# A nanobody against an Ideonella DUF1801 domain-containing protein

The target was a DUF1801 domain-containing protein from Ideonella.

Target sequence: MDEGAAAVQAWIEDWPDAAVRQRLRDIRALLQRCVPDGQERLSYRMPTMFRGGVVLHYAAFQQHIGLYPPVRDAALRARLAPWAGPKGNLQLRHDQPLPMDLIEAVVRARLAEQRR

Starting nanobody, numbered sequentially along the chain: QVKLQQSGGGLVQPGGSLRLSCAASESDIDIISTGWYRQAPGNQRELVATIRGTYFKKYADSVKGRFTISRDNAKNTVYLQMNNLEPGDTAVYYCNLFTLSPDGGIEDYWGQGTQVTVSS

Backbone model:
């Protein structure tokens, strides 16, 4: 396990709430599956997946997990509106189910945007 | 553009206290996390304390139990309360903000630095 991946793992496992830790692990596993050639490290003090550039930053807050940056695809942004924060970043509330299918769509869109 | 104005440093004897402040110039900013760093002469800048959101605080081992980071959201101001100061705490202290940019990316901003000197 390289230094970046180890730092991400330690960050997640240090989180105090067990249910939120599991949500972070689920998001990480999804990113690892979608970006098998990617690199992980902490960036802006948040777990981050890279493939050339940033695919996604993610971090837990008191009431939600934040995902950054937003996708540019307008149709996907419209589907994401119920979870959107002030600048199109995503706020995935701890008291609601994770929309894993939509999160996967976000990862796929971020990857597609990097190839352009 | 956000500017950070720091205040509150100075000279203090060992065992003393100081409170550092860091105020953002703009009132309508989306702060992701805030932090305090310090740099002693000849050393690299090191992390001292951070808050993510309003609750999740972390501290360097060297300052745990003595320093407290806090944030006043109404004033967009971050504080570092430093108690039981030691000569090893002597450094220039810098505050930092990570914020959302208008297009949803992340930007970082740094204060100008505040000298803290702990002298016996």
């Amino acid at each position: 396990m390289d230094e970046g991946a180890a730092a991400v793992q330690a960050w997640i496992e240090d989180w105090p709430d067990a249910a939120v830790r599991q949500r972070l692990r689920d998001i990480r596993a999804l990113l690892q599956r979608c970006v098998p050639d990617g690199q992980e490290r902490l960036s802006y003090r948040m777990p981050t997946m890279f493939r050339g550039g940033v695919v996604l930053h993610y971090a837990a807050f008191q009431q939600h997990i934040g995902l950054y940056p937003p996708v540019r695809d307008a149709a996907l942004r419209a589907r994401l509106a119920p979870w959107a924060g002030p600048k199109g970043n995503l706020q995935l509330r701890h008291d609601q189910p994770l929309p894993m299918d939509l999160i996967e769509a976000v990862v796929r869109a971020r990857l597609a945007e990097q190839r352009r | 553009q956000v500017k950070l104005q720091q205040s509150g440093g100075g000279l203090v004897q060992p065992g003393g206290s100081l409170r550092l402040s860091c105020a953002a110039s703009e009132s309508d900013i989306d702060i992701i996390s805030t932090g305090w760093y310090r740099q002693a002469p000849g050393n690299q800048r090191e992390l001292v304390a951070t808050i993510r959101g309003t609750y999740f605080k972390k501290y360097a081992d060297s300052v745990k139990g003595r320093f407290t980071i806090s944030r006043d959201n109404a004033k967009n101001t971050v504080y570092l309360q430093m108690n039981n100061l030691e000569p090893g705490d002597t450094a220039v202290y810098y505050c930092n903000l990570f914020t959302l940019s208008p297009d949803g990316g992340i930007e970082d901003y740094w204060g100008q630095g505040t000298q803290v000197t702990v002298s016996s």

Every structure and binding outcome described here was predicted, and none was measured.

## S to Q at position 101 and P to H at position 102

With the swaps S to Q at position 101 and P to H at position 102, binding was expected to fall sharply relative to the starting reference. Both original CDR3 residues had only brushed target K87. The new design could not be placed reliably on the target, so its contacts offered no explanation.

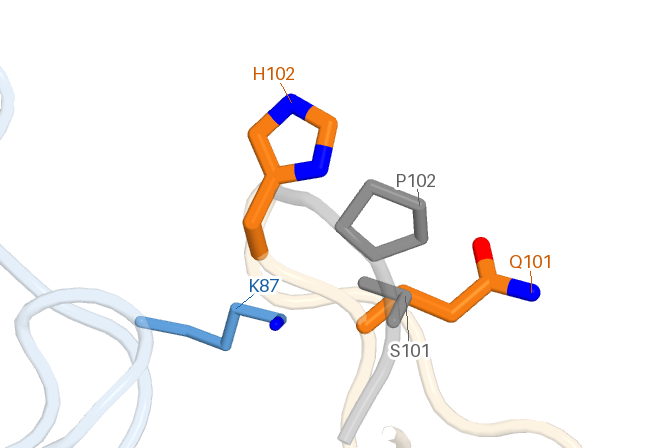
The swaps at 101 and 102 near K87, laid onto the earlier pose, with old side chains gray, new ones orange and target residues blue. The close-ups each come from a single predicted structure, whose polar contacts are dashed; the text goes by what most predictions agree on, which may be fewer bonds.

## P to A at position 102

For P to A at position 102, predicted binding remained about the same, and the reference was kept. Alanine grazed target K87 just as proline had, suggesting that this CDR3 position did not need proline's rigid ring.

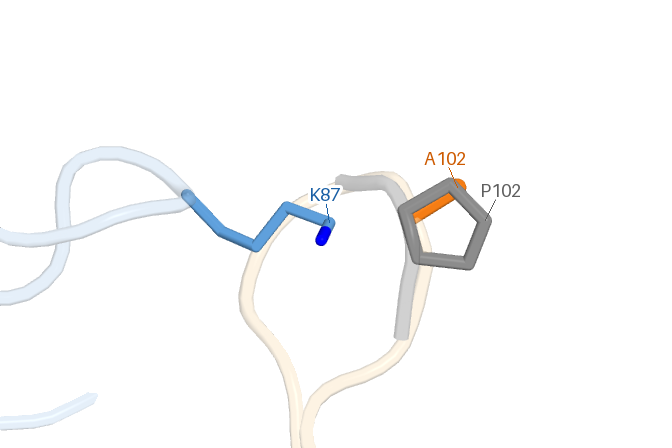
P to A at position 102, with target K87.

## I to L at position 32

The swap I to L at position 32 helped predicted binding, and this design became the reference. Both CDR1 side chains lay against target F61 and Y68. Elsewhere, binder I106 gained contact with target M46 and binder D108 with target Y44, while binder D30 eased away from target P86. Leucine branches farther from the backbone than isoleucine, and may have fitted the aromatic surface in a way that let CDR3 settle closer.

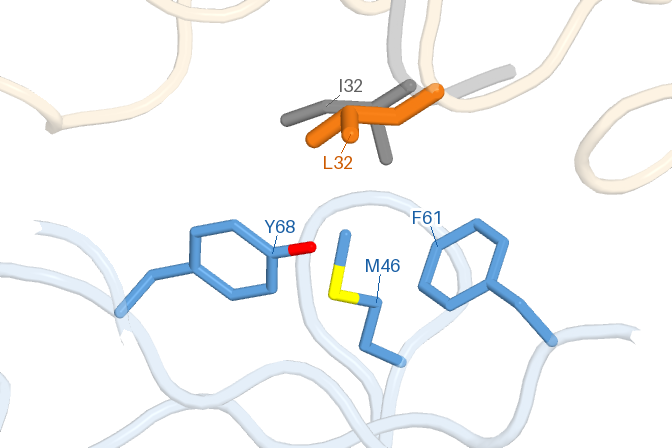
I to L at position 32, with target M46, F61 and Y68.

## R to F at position 52

With R to F at position 52, binding was expected to decrease, so the reference stood. In CDR2, arginine had rested against target W11, W15 and F61 and hydrogen-bonded to the backbone of A60. Phenylalanine kept W11 and F61 and reached M46 and A59, but lost W15 and the hydrogen bond. Extra hydrophobic contact apparently could not replace a long side chain with a polar tip.

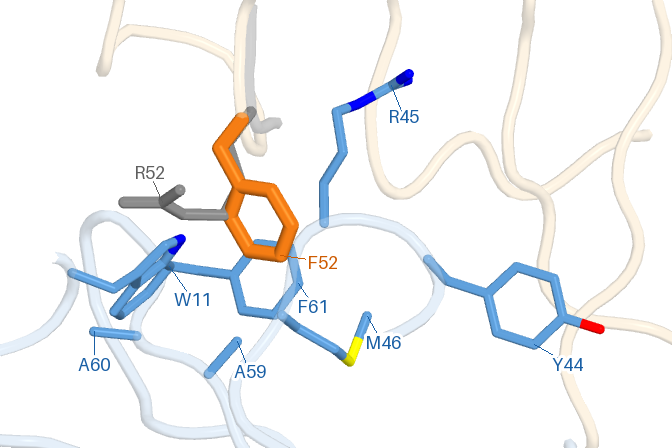
R to F at position 52, with target W11, Y44, R45, M46, A59, A60 and F61.

## D to S at position 30

For D to S at position 30, predicted binding deteriorated greatly, and the swap was dropped. The CDR1 aspartate had only skimmed target P86 and K87 in the reference, though it had formed a salt bridge with K87 in the starting design. Serine held no lasting contact, and binder L100 lost target N89. Such small changes hardly explained the loss, but negative charge near the lysine may have mattered.

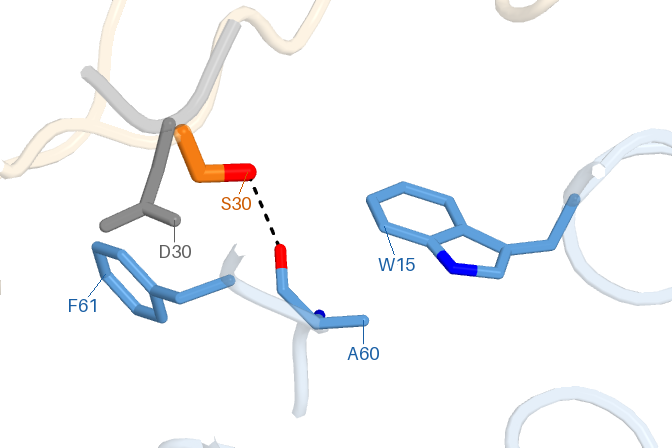
D to S at position 30, with the old binder laid onto the new pose and target W15, A60 and F61 drawn.

## T to N at position 50 and F to N at position 56

Together, T to N at position 50 and F to N at position 56 neither helped nor hurt predicted binding, and neither was kept. In CDR2, N50 met target R45 more loosely than threonine had, and N56 retained target W15 but lost P16. Binder R52 traded target A60 and F61 for a hydrogen bond to the W11 backbone and a salt bridge with D14. These polar gains may have offset the lost packing.

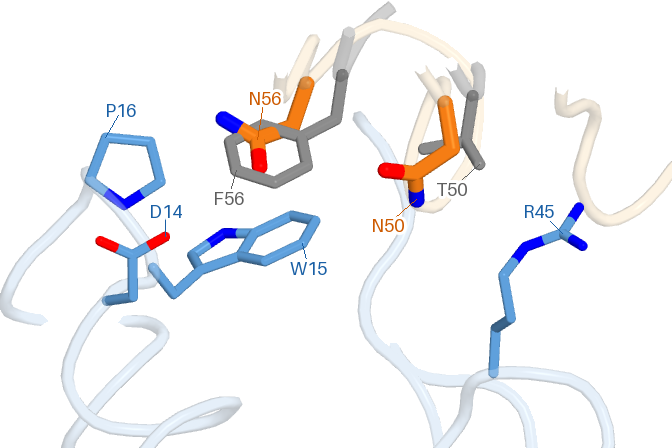
The asparagine swaps at 50 and 56, with target D14, W15, P16 and R45.

## D to E at position 108

With D to E at position 108, binding was expected to stay level, leaving the reference in place. The CDR3 aspartate had leaned on target Y44, whereas the longer glutamate kept the charge but scarcely reached the ring. That contact seemed to contribute little.

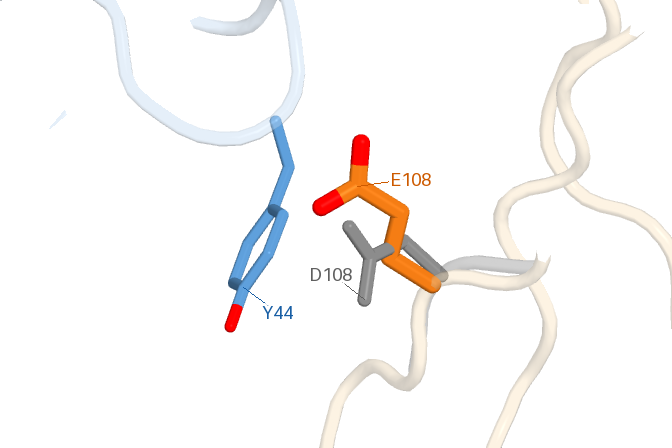
D to E at position 108, with target Y44.

## K to P at position 58 and D to T at position 103

For K to P at position 58 with D to T at position 103, predicted binding deteriorated, and the pair was discarded. Proline removed the CDR2 lysine's salt bridge with target D14, while CDR3 position 103 stayed at the fringe of target P70 and K87.

Binder R52 took up a salt bridge with D14 and left target A60 and F61. Binder F56 also met D14, and binder T54 hydrogen-bonded to target Q62. Losing the lysine or constraining the backbone with proline could have been costly, but neither swap was tested alone.

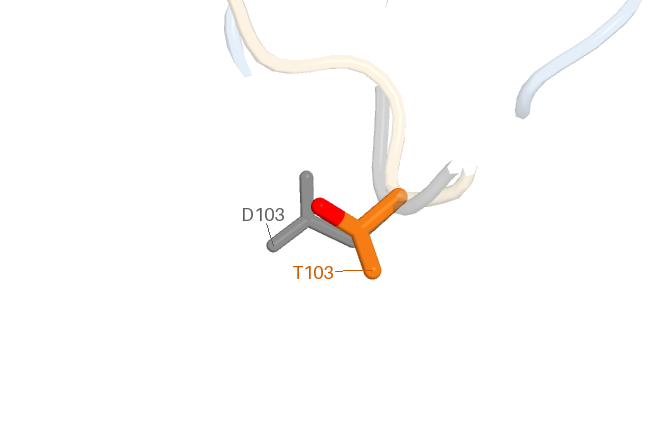
D to T at position 103, with no target residue close enough to draw.

## G to Y at position 105 and D to G at position 108

The swaps G to Y at position 105 and D to G at position 108 had no clear effect on predicted binding and were not retained. Glycine 105 had brushed target P69 and P70, and tyrosine lay more fully against P69. Glycine at 108 nearly gave up target Y44, and binder L100 lost target N89. The CDR3 gains and losses may have cancelled, or each may have been minor.

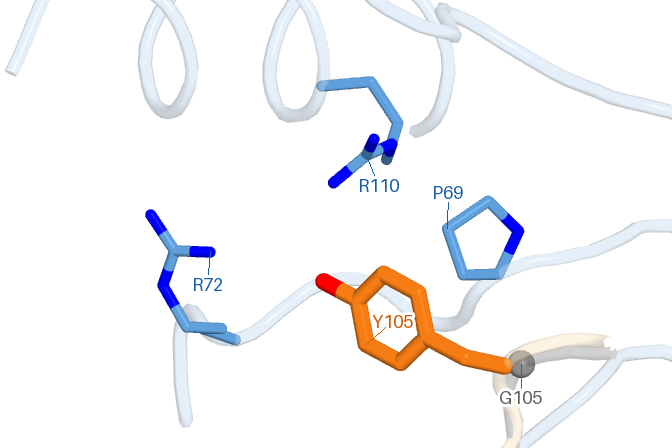
G to Y at position 105, with target P69, R72 and R110.

## F to V at position 56 and L to V at position 100

With F to V at position 56 and L to V at position 100, binding was expected to drop steeply, so the reference held. V56 lost phenylalanine's hold on target W15 and P16. The CDR3 leucine had spanned target Y68, K87 and N89, but V100 met M46, F61 and Y68 as the nanobody shifted.

Binder E26 gained a salt bridge with target K87, but binder L32 left target Y68, and binder Y37 and T50 lost target R45. Since position 56 had accepted asparagine in another pair, the shortening at 100 was a plausible but unproven cause.

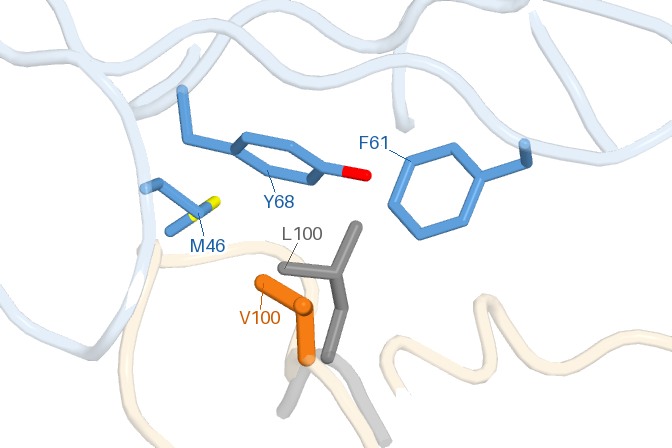
L to V at position 100, with the old binder laid onto the new pose and target M46, F61 and Y68 drawn.

## S to L at position 101

For S to L at position 101, predicted binding deteriorated greatly, and serine was kept. Leucine touched target K87 as faintly as serine had, while binder L100 lost target N89 and binder I106 lost target M46. A larger side chain may have disturbed the shape of CDR3, which would also fit the earlier design containing Q101.

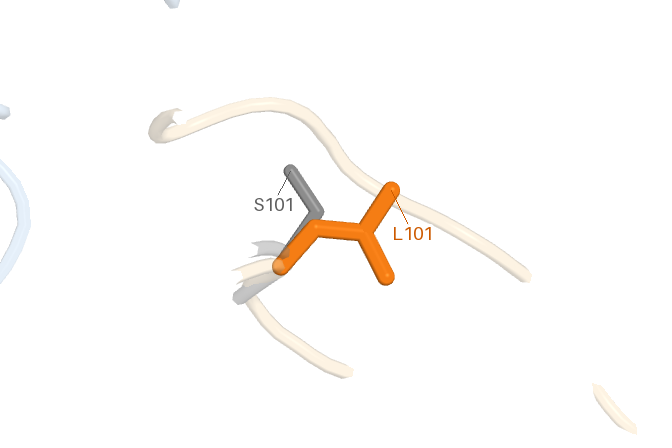
S to L at position 101, with no target residue near enough to show.

## R to S at position 52 and T to K at position 54

Combining R to S at position 52 with T to K at position 54 hurt predicted binding severely, and both were dropped. Serine hardly reached target W11 and F61, and lost arginine's contacts with W15 and the A60 backbone. Lysine, like threonine, only grazed target Q62. The emptied aromatic site was the likelier cause, although the CDR2 swaps were not separated.

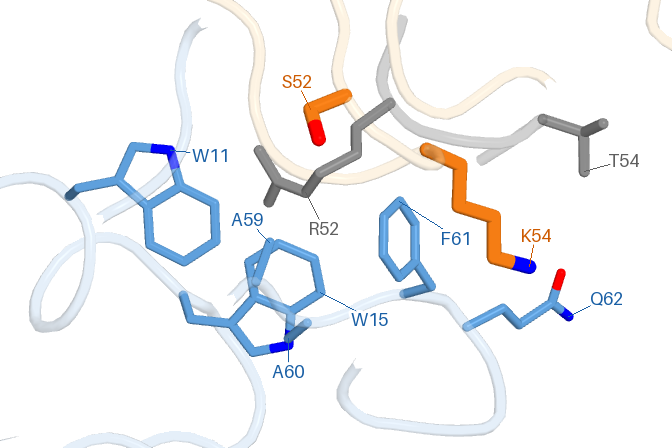
The swaps at 52 and 54, with target W11, W15, A59, A60, F61 and Q62.

## G to Y at position 53 and D to F at position 108

With G to Y at position 53 and D to F at position 108, binding was expected to decrease greatly, and the reference remained. The CDR2 glycine had just touched target F61. Tyrosine pushed in among target W11, W15, A59 and F61 and hydrogen-bonded to the R45 backbone, while F108 lost hold of target Y44.

The nanobody shifted, and binder D30 gained hydrogen bonds to target H64 and Y68. However, binder S33 and Y37 lost theirs to target R45, and binder L32 left Y68. Y53 may have displaced the binder by crowding the site used by binder R52, though F108 could also have contributed.

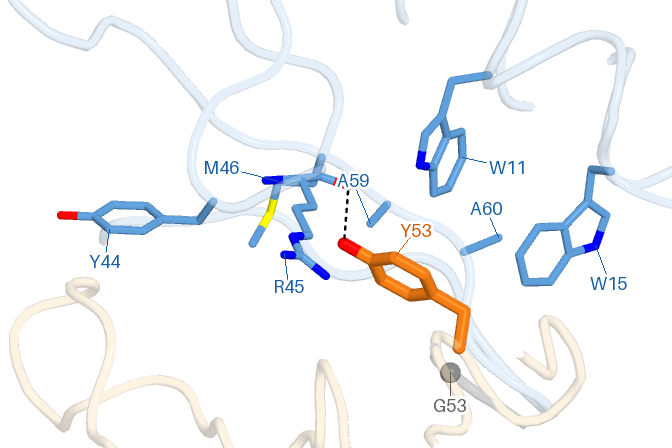
G to Y at position 53, with the old binder laid onto the new pose and target W11, W15, Y44, R45, M46, A59 and A60 drawn.

## G to I at position 104

For G to I at position 104, predicted binding deteriorated sharply, and glycine stayed. This CDR3 residue had lain lightly against target Y68, P69, P70, K87 and N89. No dependable placement emerged with isoleucine, perhaps because a branched side chain lacked room or could not adopt glycine's backbone shape.

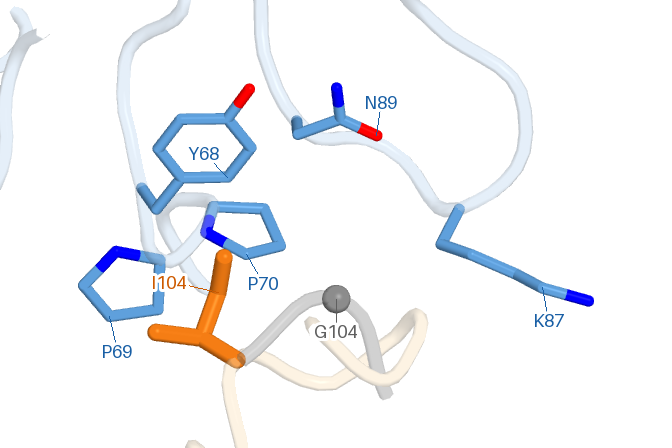
G to I at position 104, laid onto the earlier pose, with target Y68, P69, P70, K87 and N89.

## F to V at position 98 and P to A at position 102

The swaps F to V at position 98 and P to A at position 102 helped predicted binding, and both entered the new reference. In CDR3, phenylalanine had covered target Y44 and R45, whereas valine kept only Y44. Position 102 still just brushed target K87.

Binder S33 and N96 both gained hydrogen bonds to R45 involving backbone atoms, so removing the ring may have let that arginine settle deeper. The alanine swap had been neutral on the starting design, which pointed toward valine, but valine was never tested alone.

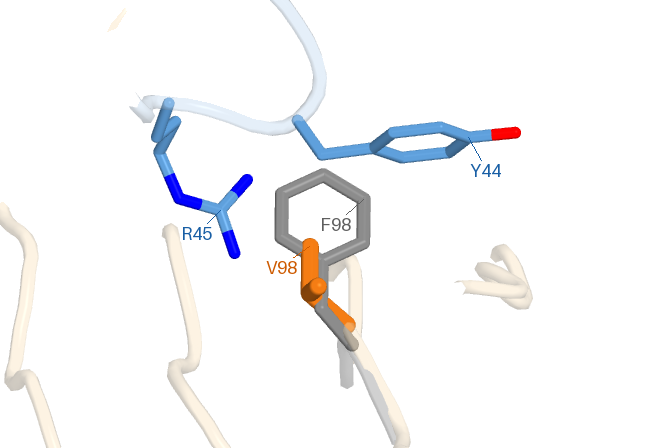
F to V at position 98, with target Y44 and R45.

## F to Y at position 56 and V to I at position 98

With F to Y at position 56 and V to I at position 98, binding was expected to stay level, and the reference was unchanged. Tyrosine preserved the contacts with target W15 and P16 and added a hydrogen bond to D14. Isoleucine kept target Y44 and also reached R45. These additions brought no evident net benefit, perhaps because polar groups must shed water to form a bond.

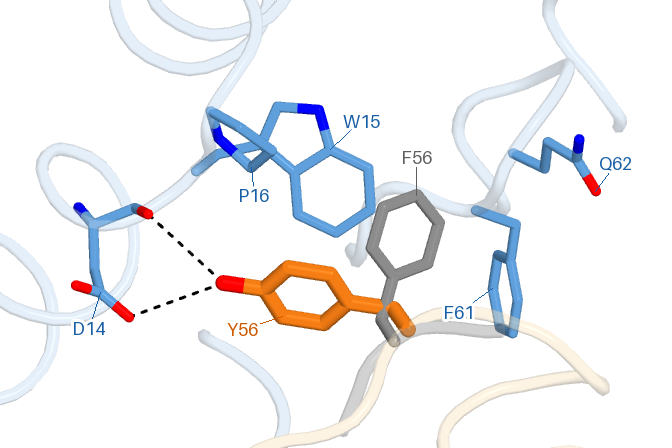
F to Y at position 56, with target D14, W15, P16, F61 and Q62.

## T to D at position 34

For T to D at position 34, predicted binding was essentially unchanged, and the swap was not adopted. Both CDR1 residues made only glancing contact with target R45. The added negative charge formed no salt bridge, suggesting that proximity to the arginine was not enough.

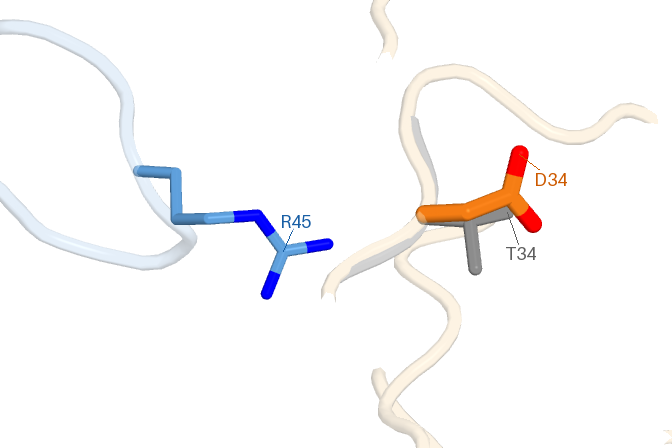
T to D at position 34, with target R45.

## The final design

The best design carried I to L at position 32, F to V at position 98 and P to A at position 102. It was predicted to bind better than the starting nanobody, with a confidently modelled interface.

Final sequence: QVKLQQSGGGLVQPGGSLRLSCAASESDIDILSTGWYRQAPGNQRELVATIRGTYFKKYADSVKGRFTISRDNAKNTVYLQMNNLEPGDTAVYYCNLVTLSADGGIEDYWGQGTQVTVSS

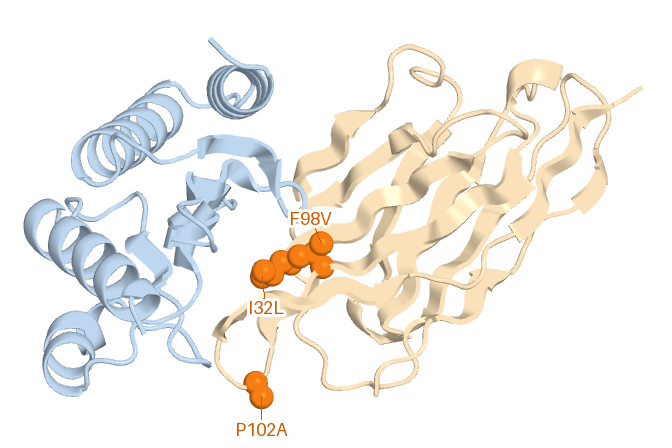
The final complex, with the target pale blue, the binder pale orange and side chains that differ from the start shown as orange spheres.

## What the predictions favor

The predictions favored surrounding target R45 with hydrogen-bonding partners, here binder S33, framework Y37 and N96. Beside them, a modest aliphatic residue at binder position 98 suited target Y44.

The target's aromatic surfaces favored leucine at binder position 32 against F61 and Y68, and arginine at 52 against W11, W15 and F61. Binder L100 and I106 supplied further hydrophobic contact around target Y68. The preferred designs also kept binder D30 near target K87 and binder K58 near target D14. Binder positions 34, 50, 56, 102, 105 and 108 each tolerated some change.

The predictions argued against removing the charge at binder position 30, replacing R52, or adding bulk at S101 or G104. On the weaker evidence of paired swaps, they also discouraged enlarging G53, shortening L100 and placing proline at 58. New contacts did not make up for a shifted pose that gave up hydrogen bonds to target R45.